The target was ferrous iron transport protein A, a small bacterial protein involved in iron uptake. The site combined the exposed side chains of several strands with a central loop and loop segments near both ends of the chain.

Target sequence: MDSILPTTGTTARVKGYARGDRAGRERLLTMGLTPGTELTVTRVAPMGDPIEIHVRGFALSLRKDEFALLTLEAADQ

Starting antibody Fv, heavy and light variable domains: VH: QVQLVQSGAEVKKPGSSVKVSCKASGGTFYKLAIHWVRQAPGQGLEWIGRIILIIDTINYNQKFKGRATITADKSTSTAYMELSSLRSEDTAVYYCARGINFLLGPRNYWGQGTLVTVSS VL: QIQLTQSPSSLSASVGDRVTITCSASSSVLYIYWYQQKPGKAPKAWIYYTSNLASGVPSRFSGSGSGTDYTLTISSLQPEDFATYYCQQDAGESVTFGGGTKVEIK

Predicted starting complex, target first:
């Protein structure tokens, strides 16, 4: 229970990516989750997977291990 | 920092409706989730619903679906909750609250509460 | 919709006692939140993600649990801990609160 999962209703900005998963970073880049991009968490399933987000007018569904690769900062303050 | 200020207390008759407002200041309203929670005298907390303002998605507690209506006016940074077909059991303090941002920790903010009394 | 059942609904304890409050979910969740509420006041976020203390919460408070079973513990009850405590979950498209546990200081 030490992992922090996103809370529905959070608006955040992408700062970068966790180290050590080059392929995962490339997938996030391909989906357009680039540094400076804002996202809003719109739904988190009961077991934490998938995580639905809103970004640039689109809905995306991420697995929790994909979401965990994002380094984020709050964007709703 | 977001500050939430609610409309004043109301006394209503059974069968009528009430609309409570929640004005946000000191932040970026359209990026927030706003929740509505009520508490009857001597009772626990009961979630009514929320609005995720960026996409205007609204989720209701099924108990209130059909009677509660949550709206927002982004130009005035104000969220609203309307409850129709009021009964004496709807007497409660109604709160609005900003949802928790997991990146800021548990610094959710609650409005001061609005007492709604339903009496014949 | 996931229901949360808190136990006990109320308790009375002496200063210095260890107090444990439970929260049982009708189906598994990964984490819960705890709120403290004092009479006449709005609730305050107290514990988030099961075990993390909110800023300013004394270290005598702790949270634990997984799956369906969660606890809030006060290791040495103090007079200022008189309050009602609520658990909460927010998975899926709904939010639910437990029924609350009123803690009274004897």
């Amino acid at each position: 229970m030490d992992s922090i999962l996103p809370t529905t209703g959070t608006t955040a900005r992408v700062k970068g990516y966790a180290r050590g998963d080059r392929a995962g970073r490339e997938r996030l880049l391909t989906m357009g989750l680039t540094p400076g991009t804002e996202l809003t968490v719109t739904r988190v399933a009961p077991m934490g997977d998938p995580i639905e987000i809103h970004v640039r007018g689109f809905a995306l569904s991420l697995r929790k291990d994909e979401f965990a690769l994002l380094t984020l900062e709050a964007a709703d303050q | 920092q977001v500050q939430l200020v609610q409309s004043g207390a109301e006394v209503k008759k059974p069968g009528s409706s009430v609309k409570v407002s929640c004005k946000a200041s000191g932040g970026t309203f359209y990026k927030l989730a706003i929740h509505w929670v009520r508490q009857a005298p001597g009772q626990g907390l009961e979630w009514i619903g929320r609005i995720i303002l960026i996409i205007d998605t609204i989720n209701y507690n099924q108990k209130f679906k059909g009677r509660a209506t949550i709206t927002a006016d982004k130009s005035t940074s104000t969220a609203y909750m309307e409850l129709s077909s009021l009964r004496s059991e709807d007497t409660a303090v109604y709160y609005c609250a900003r949802g928790i941002n997991f990146l800021l920790g548990p610094r959710n903010y609650w409005g001061q509460g609005t007492l709604v009394t339903v009496s014949s | 919709q996931i229901q949360l059942t808190q136990s006990p609904s109320s308790l009375s304890a002496s200063v210095g006692d260890r107090v444990t409050i439970t929260c049982s979910a009708s189906s598994s969740v990964l984490y819960i939140y705890w709120y403290q509420q004092k009479p006449g006041k709005a609730p305050k976020a107290w514990i988030y993600y099961t075990s993390n203390l909110a800023s300013g919460v004394p270290s005598r408070f702790s949270g634990s649990g997984s799956g369906t079973d969660y606890t809030l513990t006060i290791s040495s009850l103090q007079p200022e801990d008189f309050a009602t405590y609520y658990c909460q979950q927010d998975a899926g498209e709904s939010v639910t609160f437990g029924g609350g546990t009123k803690v009274e200081i004897k």

Residues were numbered sequentially along each chain, not by an antibody numbering scheme. Each round added mutations to the best design so far, called the template. Nothing was measured: the structures were computed, and each outcome came from comparing one predicted interface with another.

## Round 1

Heavy-chain I100V shortened a residue that grazed target T7 and T10, while light-chain G92L replaced a glycine whose backbone hydrogen-bonded to that of target V44. Predicted affinity fell sharply, and the starting design remained the template. The variant could not be placed reliably on the target, leaving no contacts to explain the loss.

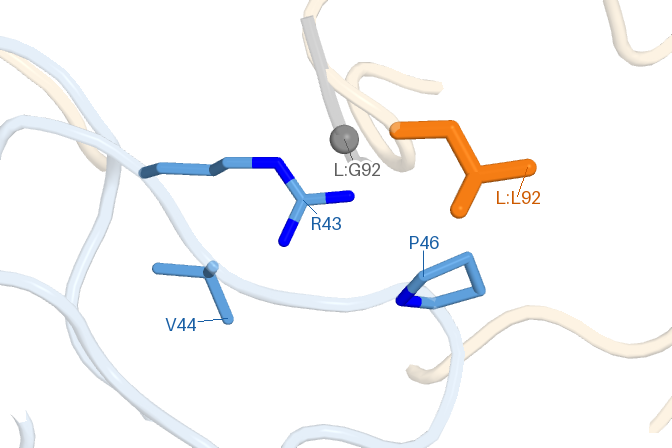
Light-chain G92L overlaid on the template's pose, with the old residue gray, the new one orange, and target R43, V44 and P46 blue. Each close-up shows one of several predicted models, with close polar atoms joined by dashes; the text counts only contacts that most of the models share.

## Round 2

Heavy-chain K31N was paired with light-chain T50S. The lysine had formed a salt bridge with target E38 and contacted T11, A75 and D76; the threonine had no steady partner. The modelled interface deteriorated severely, and no dependable binding orientation emerged. Losing the positive charge opposite E38 was a plausible cause, though it was not tested alone.

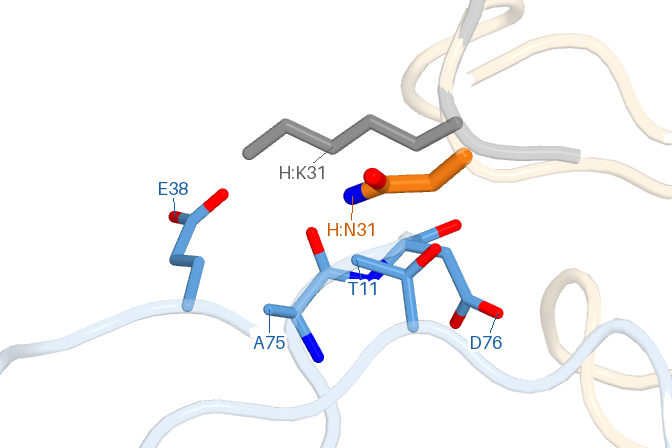
Heavy-chain K31N overlaid on the template's pose, beside target T11, E38, A75 and D76.

## Round 3

Light-chain L30H and A91Y put aromatic rings where leucine had rested against target L5, M47 and G48, and alanine against P46. A large fall in predicted affinity followed, with no trustworthy model of the complex. The rings may have crowded the target loop carrying P46.

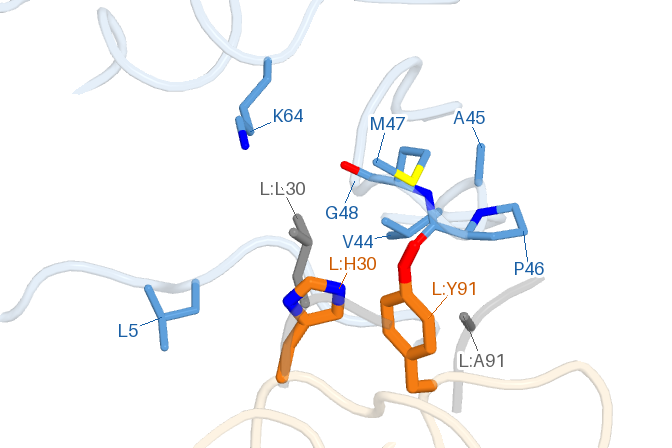
Light-chain L30H and A91Y with target L5, P46, M47 and G48.

## Round 4

Heavy-chain I55Y enlarged a residue touching target T42 and H54, and light-chain A91W enlarged the alanine beside target P46. Predicted affinity dropped steeply, and the antibody's placement became uncertain. Both large rings tried at light-chain 91 had now fared badly, suggesting limited room, although each came with another mutation.

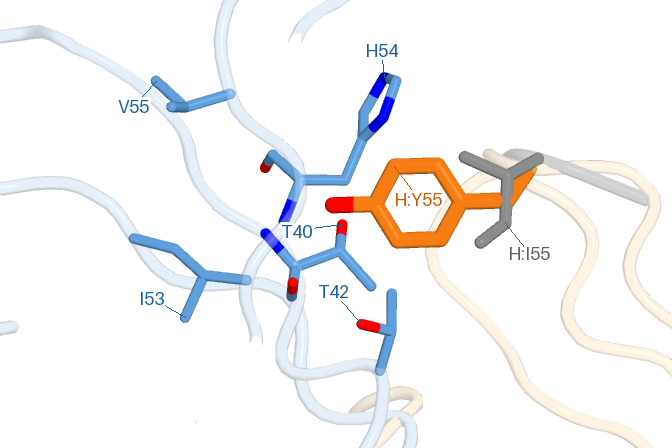
Heavy-chain I55Y overlaid on the template's pose, near target T40, T42 and H54.

## Round 5

Heavy-chain L32I reshaped a neighbour of target D76, and heavy-chain F102Q removed a ring that lay against target I4, P6, T10 and F67. The modelled interface improved, and this variant became the template.

Heavy-chain I32 only brushed target G9 and D76, and Q102 kept just the I4 contact. However, heavy-chain L103 and L104 now reached target I4 and D76 respectively, and light-chain S28 reached target M47. Giving up local contacts may have let the surrounding loops settle better.

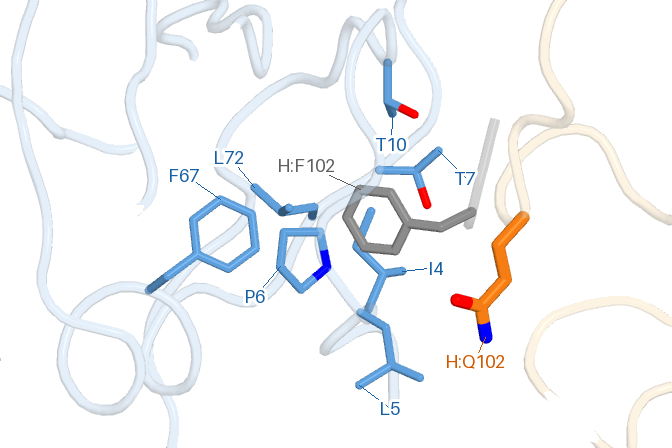
Heavy-chain F102Q among target I4, P6, T10 and F67.

## Round 6

Heavy-chain N101Y replaced a hydrogen-bond partner of target D76, while heavy-chain Q102F restored the ring where glutamine had touched target I4. Predicted affinity fell. Y101 kept the bond and added target T10, and F102 met I4, L5 and P6. Meanwhile, heavy-chain R98 and L104 each lost an interaction with D76, so the adjacent rings perhaps displaced their neighbours.

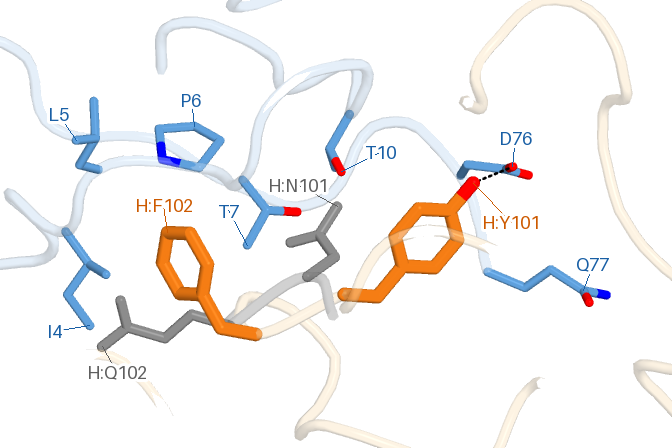
Heavy-chain N101Y and Q102F with target I4, P6, T10 and D76.

## Round 7

Heavy-chain K31D reversed the charge facing target E38, and heavy-chain Q102M put a flexible hydrophobic residue beside target I4. The modelled interface deteriorated greatly.

D31 retained only a backbone hydrogen bond with target T11, and heavy-chain I54, I55 and R98 each lost a contact. M102 spread across target I4, P6, T7, T10, V41 and F67, and other contacts appeared elsewhere. Exchanging a salt bridge for likely repulsion near the acidic E38 and D76 may have outweighed those additions.

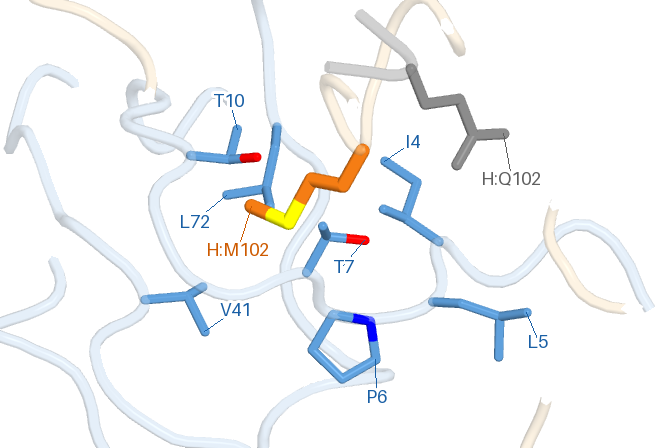
Heavy-chain Q102M among target I4, P6, T7, T10 and V41.

## Round 8

Light-chain Y49H changed a tyrosine that hydrogen-bonded to target T7 and the backbone of L5. Alongside it, light-chain E93D shortened an acid that scarcely reached target R43. Predicted affinity rose, and both mutations entered the template.

H49 lost the backbone bond but still leaned on L5 and bonded to T7. D93 lay against R43 and formed a salt bridge. The shorter acid probably positioned its charge better, though the two mutations' contributions could not be separated.

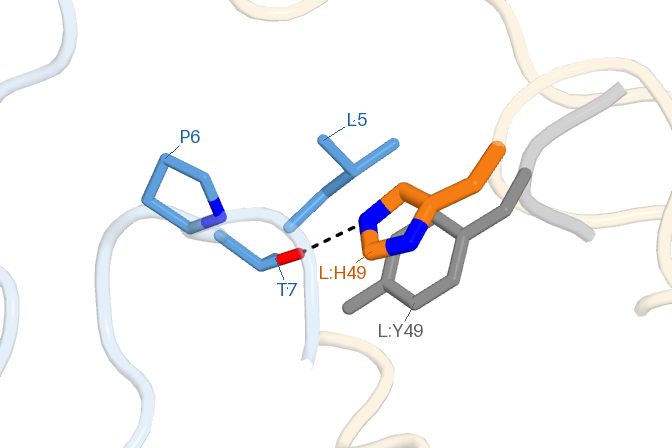
Light-chain Y49H beside target L5, P6 and T7.

## Round 9

Heavy-chain Q102F, at the contact with target I4, came with light-chain I32V, which had no steady target partner. The result was a fall in predicted affinity. F102 touched target P6, T7, T10 and F67, V32 stayed out of contact, and light-chain D93 no longer nestled against target R43. The ring may have shifted the fit, but an indirect effect of valine remained possible.

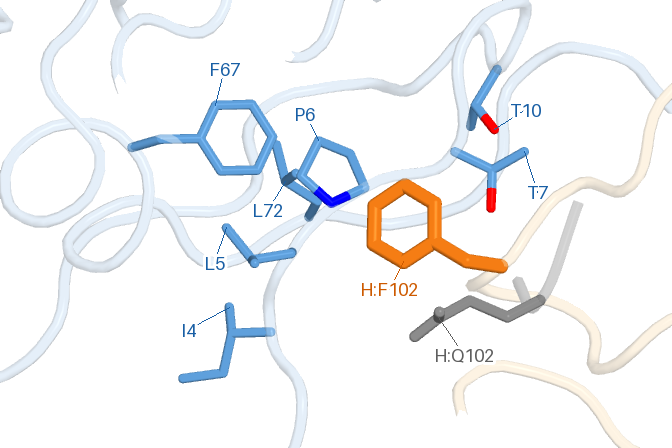
Heavy-chain Q102F with target P6, T7, T10 and F67.

## Round 10

Heavy-chain Q102F again replaced the glutamine beside target I4, this time with light-chain D93E lengthening the partner of target R43. The modelled interface deteriorated. E93 kept the salt bridge without the close packing, while F102 contacted target I4 through T7, T10 and F67. Looser packing at R43 may have contributed; the ring's broad reach did not itself explain the decline.

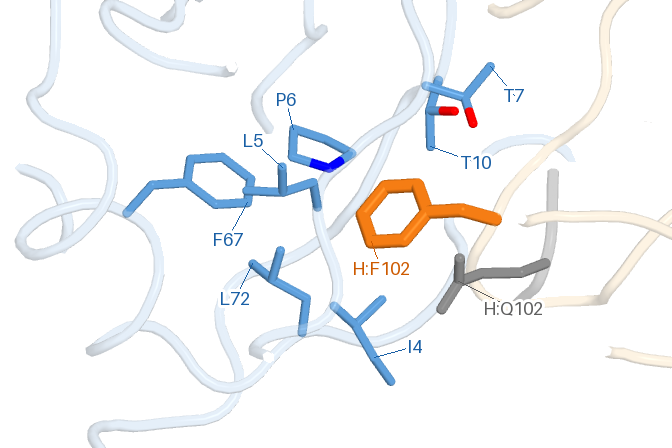
Heavy-chain Q102F near target I4 through T7, T10 and F67.

## Round 11

Heavy-chain L103Y altered a leucine seated among target I4, A12, L72, E73 and A74. Light-chain H49Y restored tyrosine where histidine had contacted target L5 and T7. Predicted affinity declined.

Y103 lost I4, and although Y49 regained its bond to the L5 backbone, neither it nor light-chain Y33 still bonded to T7. Depriving that threonine of its polar partners was one likely cost.

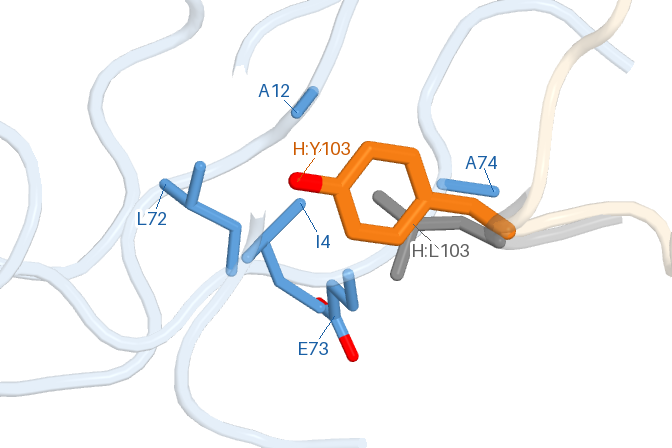
Heavy-chain L103Y among target I4, A12, L72, E73 and A74.

## Round 12

Heavy-chain I32Y enlarged a residue skimming target G9 and D76, and heavy-chain R50P removed an arginine resting on target T8. Predicted affinity fell a long way, and no reliable complex was obtained. Proline restricts the backbone and lacks an amide hydrogen, so it may have disturbed the antibody's own structure; the tyrosine's bulk could also have interfered.

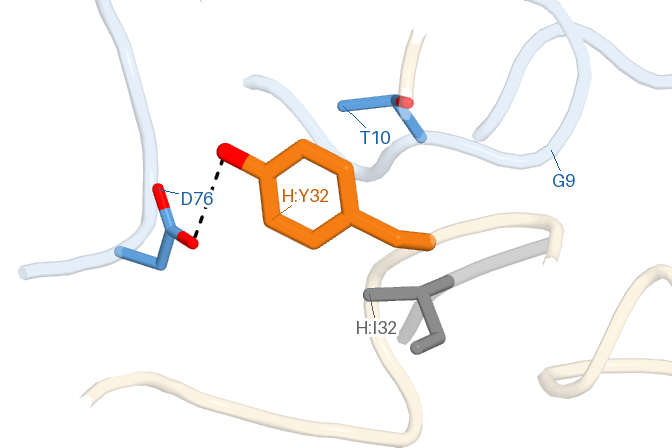
Heavy-chain I32Y near target G9, T10 and D76.

## Round 13

Heavy-chain T28S trimmed a residue at the fringe of target D76 and Q77, while heavy-chain K31R exchanged the basic partner of target E38. Predicted affinity was essentially unchanged, and the template was kept. S28 remained peripheral. R31 preserved the salt bridge and the T11 backbone interaction, though it approached the similarly charged target R13. Together with rounds 2 and 7, this suggested that positive charge mattered at heavy-chain 31.

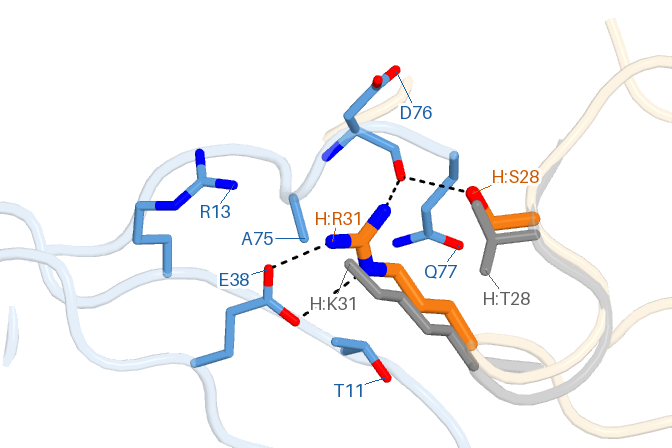
Heavy-chain K31R and T28S with target T11, R13, E38, D76 and Q77.

## Round 14

Heavy-chain Q102F and L103Y placed rings side by side. Both old residues had touched target I4, and the leucine also met A12, L72, E73 and A74. The modelled interface worsened. F102 merely grazed target T7, Y103 lost A12 and E73, and light-chain D93 loosened against target R43. The two rings were probably too bulky to seat together.

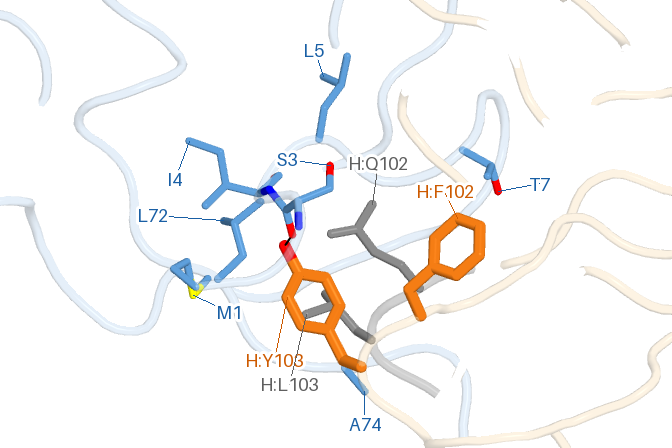
Heavy-chain Q102F and L103Y beside target I4, T7, L72 and A74.

## Round 15

Heavy-chain I55V shortened a residue lying on target T42 and H54, and light-chain G92E added a side chain at the backbone bond to target V44. This pair lowered predicted affinity. Both positions kept their contacts, and E92 gained target P46, but light-chain D93 lost its packing against target R43. As round 1 also hinted, glycine's small size or flexibility may have suited this loop.

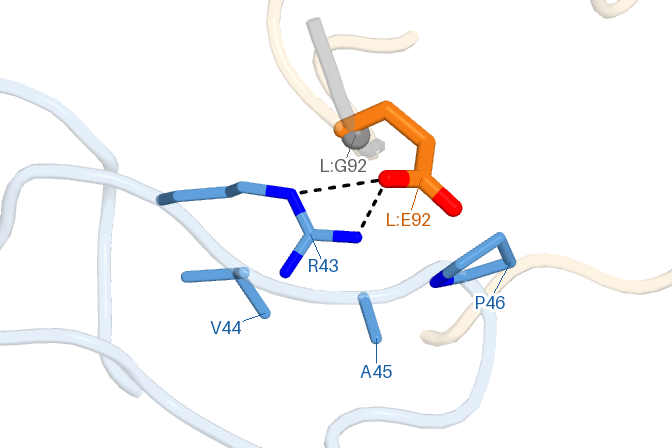
Light-chain G92E alongside target R43, V44, A45 and P46.

## Round 16

Heavy-chain A33R introduced a long, charged residue where alanine had just reached target G9. Light-chain L30I changed a leucine that touched target P6 and shared a backbone hydrogen bond with P46. The modelled interface deteriorated drastically, leaving the binding orientation unresolved. Crowding by arginine or by isoleucine's branch near the backbone was conceivable, but no contacts were available to check.

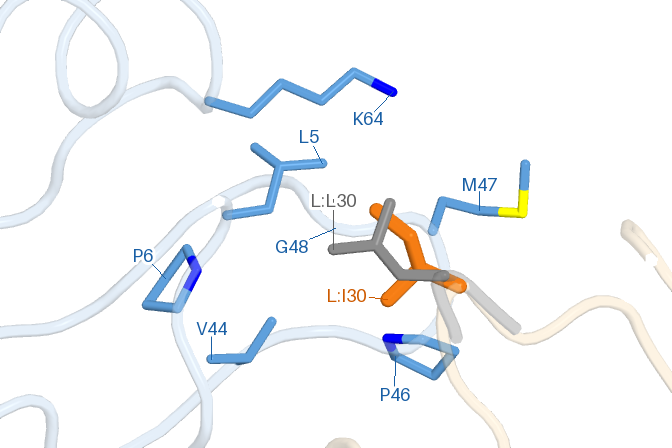
Light-chain L30I with target P6, P46, M47 and G48.

## Round 17

Light-chain S28I made a neighbour of target M47 hydrophobic, while light-chain L30A cut back the leucine contacting target P6 and P46. Predicted affinity rose, making this the new template.

Both I28 and A30 lay against M47, and A30 kept the backbone bond to P46. Light-chain H49 took over from Y31 in bonding to the target P6 backbone. Better nonpolar cover for the methionine plausibly helped. Light-chain D93 lost its packing against target R43 here too, so that contact was not essential to an improvement.

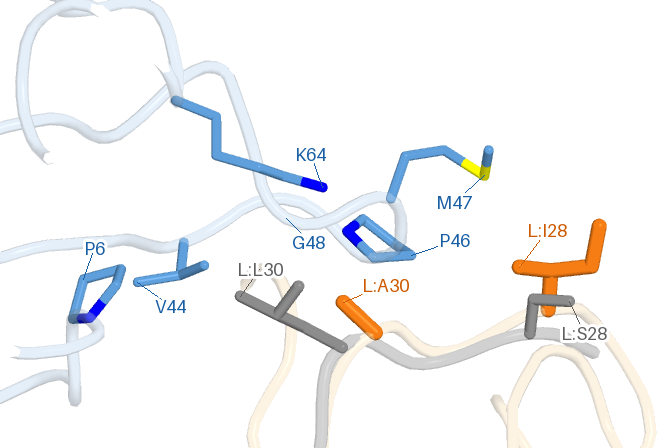
Light-chain S28I and L30A around target P6, P46 and M47.

## Round 18

Heavy-chain R50H shortened the residue touching target T8, and light-chain I28L moved the branch of a side chain touching target M47. The modelled interface deteriorated. L28 still met M47, but H50 had no steady partner. Heavy-chain N101 also lost a bond to the target T11 backbone, and light-chain Y31 came away from target L5 and P6. Losing the arginine's reach may have loosened the wider fit.

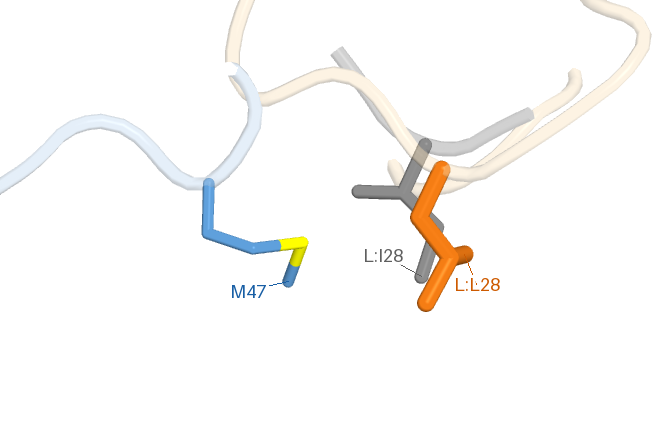
Light-chain I28L beside target M47.

## The final design

The round 17 variant was the best overall, with predicted affinity far above the start and a confidently modelled interface. It carried heavy-chain L32I and F102Q, with light-chain S28I, L30A, Y49H and E93D.

Final sequence: VH: QVQLVQSGAEVKKPGSSVKVSCKASGGTFYKIAIHWVRQAPGQGLEWIGRIILIIDTINYNQKFKGRATITADKSTSTAYMELSSLRSEDTAVYYCARGINQLLGPRNYWGQGTLVTVSS VL: QIQLTQSPSSLSASVGDRVTITCSASSIVAYIYWYQQKPGKAPKAWIYHTSNLASGVPSRFSGSGSGTDYTLTISSLQPEDFATYYCQQDAGDSVTFGGGTKVEIK

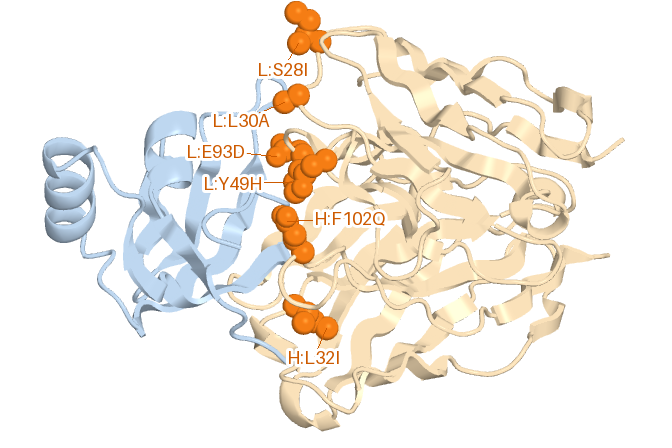
The whole final complex, with the target pale blue, the binder pale orange, and side chains differing from the start as orange spheres.

## What the target wanted

Because mutations came in pairs, preferences at single positions remained inferences. On the heavy chain, the predictions favored positive charge at 31 opposite target E38, with R98 forming another salt bridge to target D76. Aliphatic side chains covered the strands: I52, I54 and I55 lay over target T40, T42 and H54, and L103 sat among target I4, A12 and L72 through A74. The preferred designs also kept the long R50 against target T8 and used glutamine at 102, even though hydrophobic alternatives often touched more of the target.

On the light chain, the predictions favored isoleucine at 28 with alanine at 30 around target M47, and the small A91 and G92 beside target P46 and V44. Y31 covered target L5 and P6, Y33 and H49 supplied hydrogen bonds to target T7, and a short acid at 93 paired with target R43.

The predictions argued against losing the positive charge at heavy-chain 31, replacing heavy-chain R50, putting aromatic rings at heavy-chain 101 through 103, or adding bulk at heavy-chain 32 and 33 or light-chain 91 and 92. Overall, they favored matched charges and side chains that left their neighbours room to fit.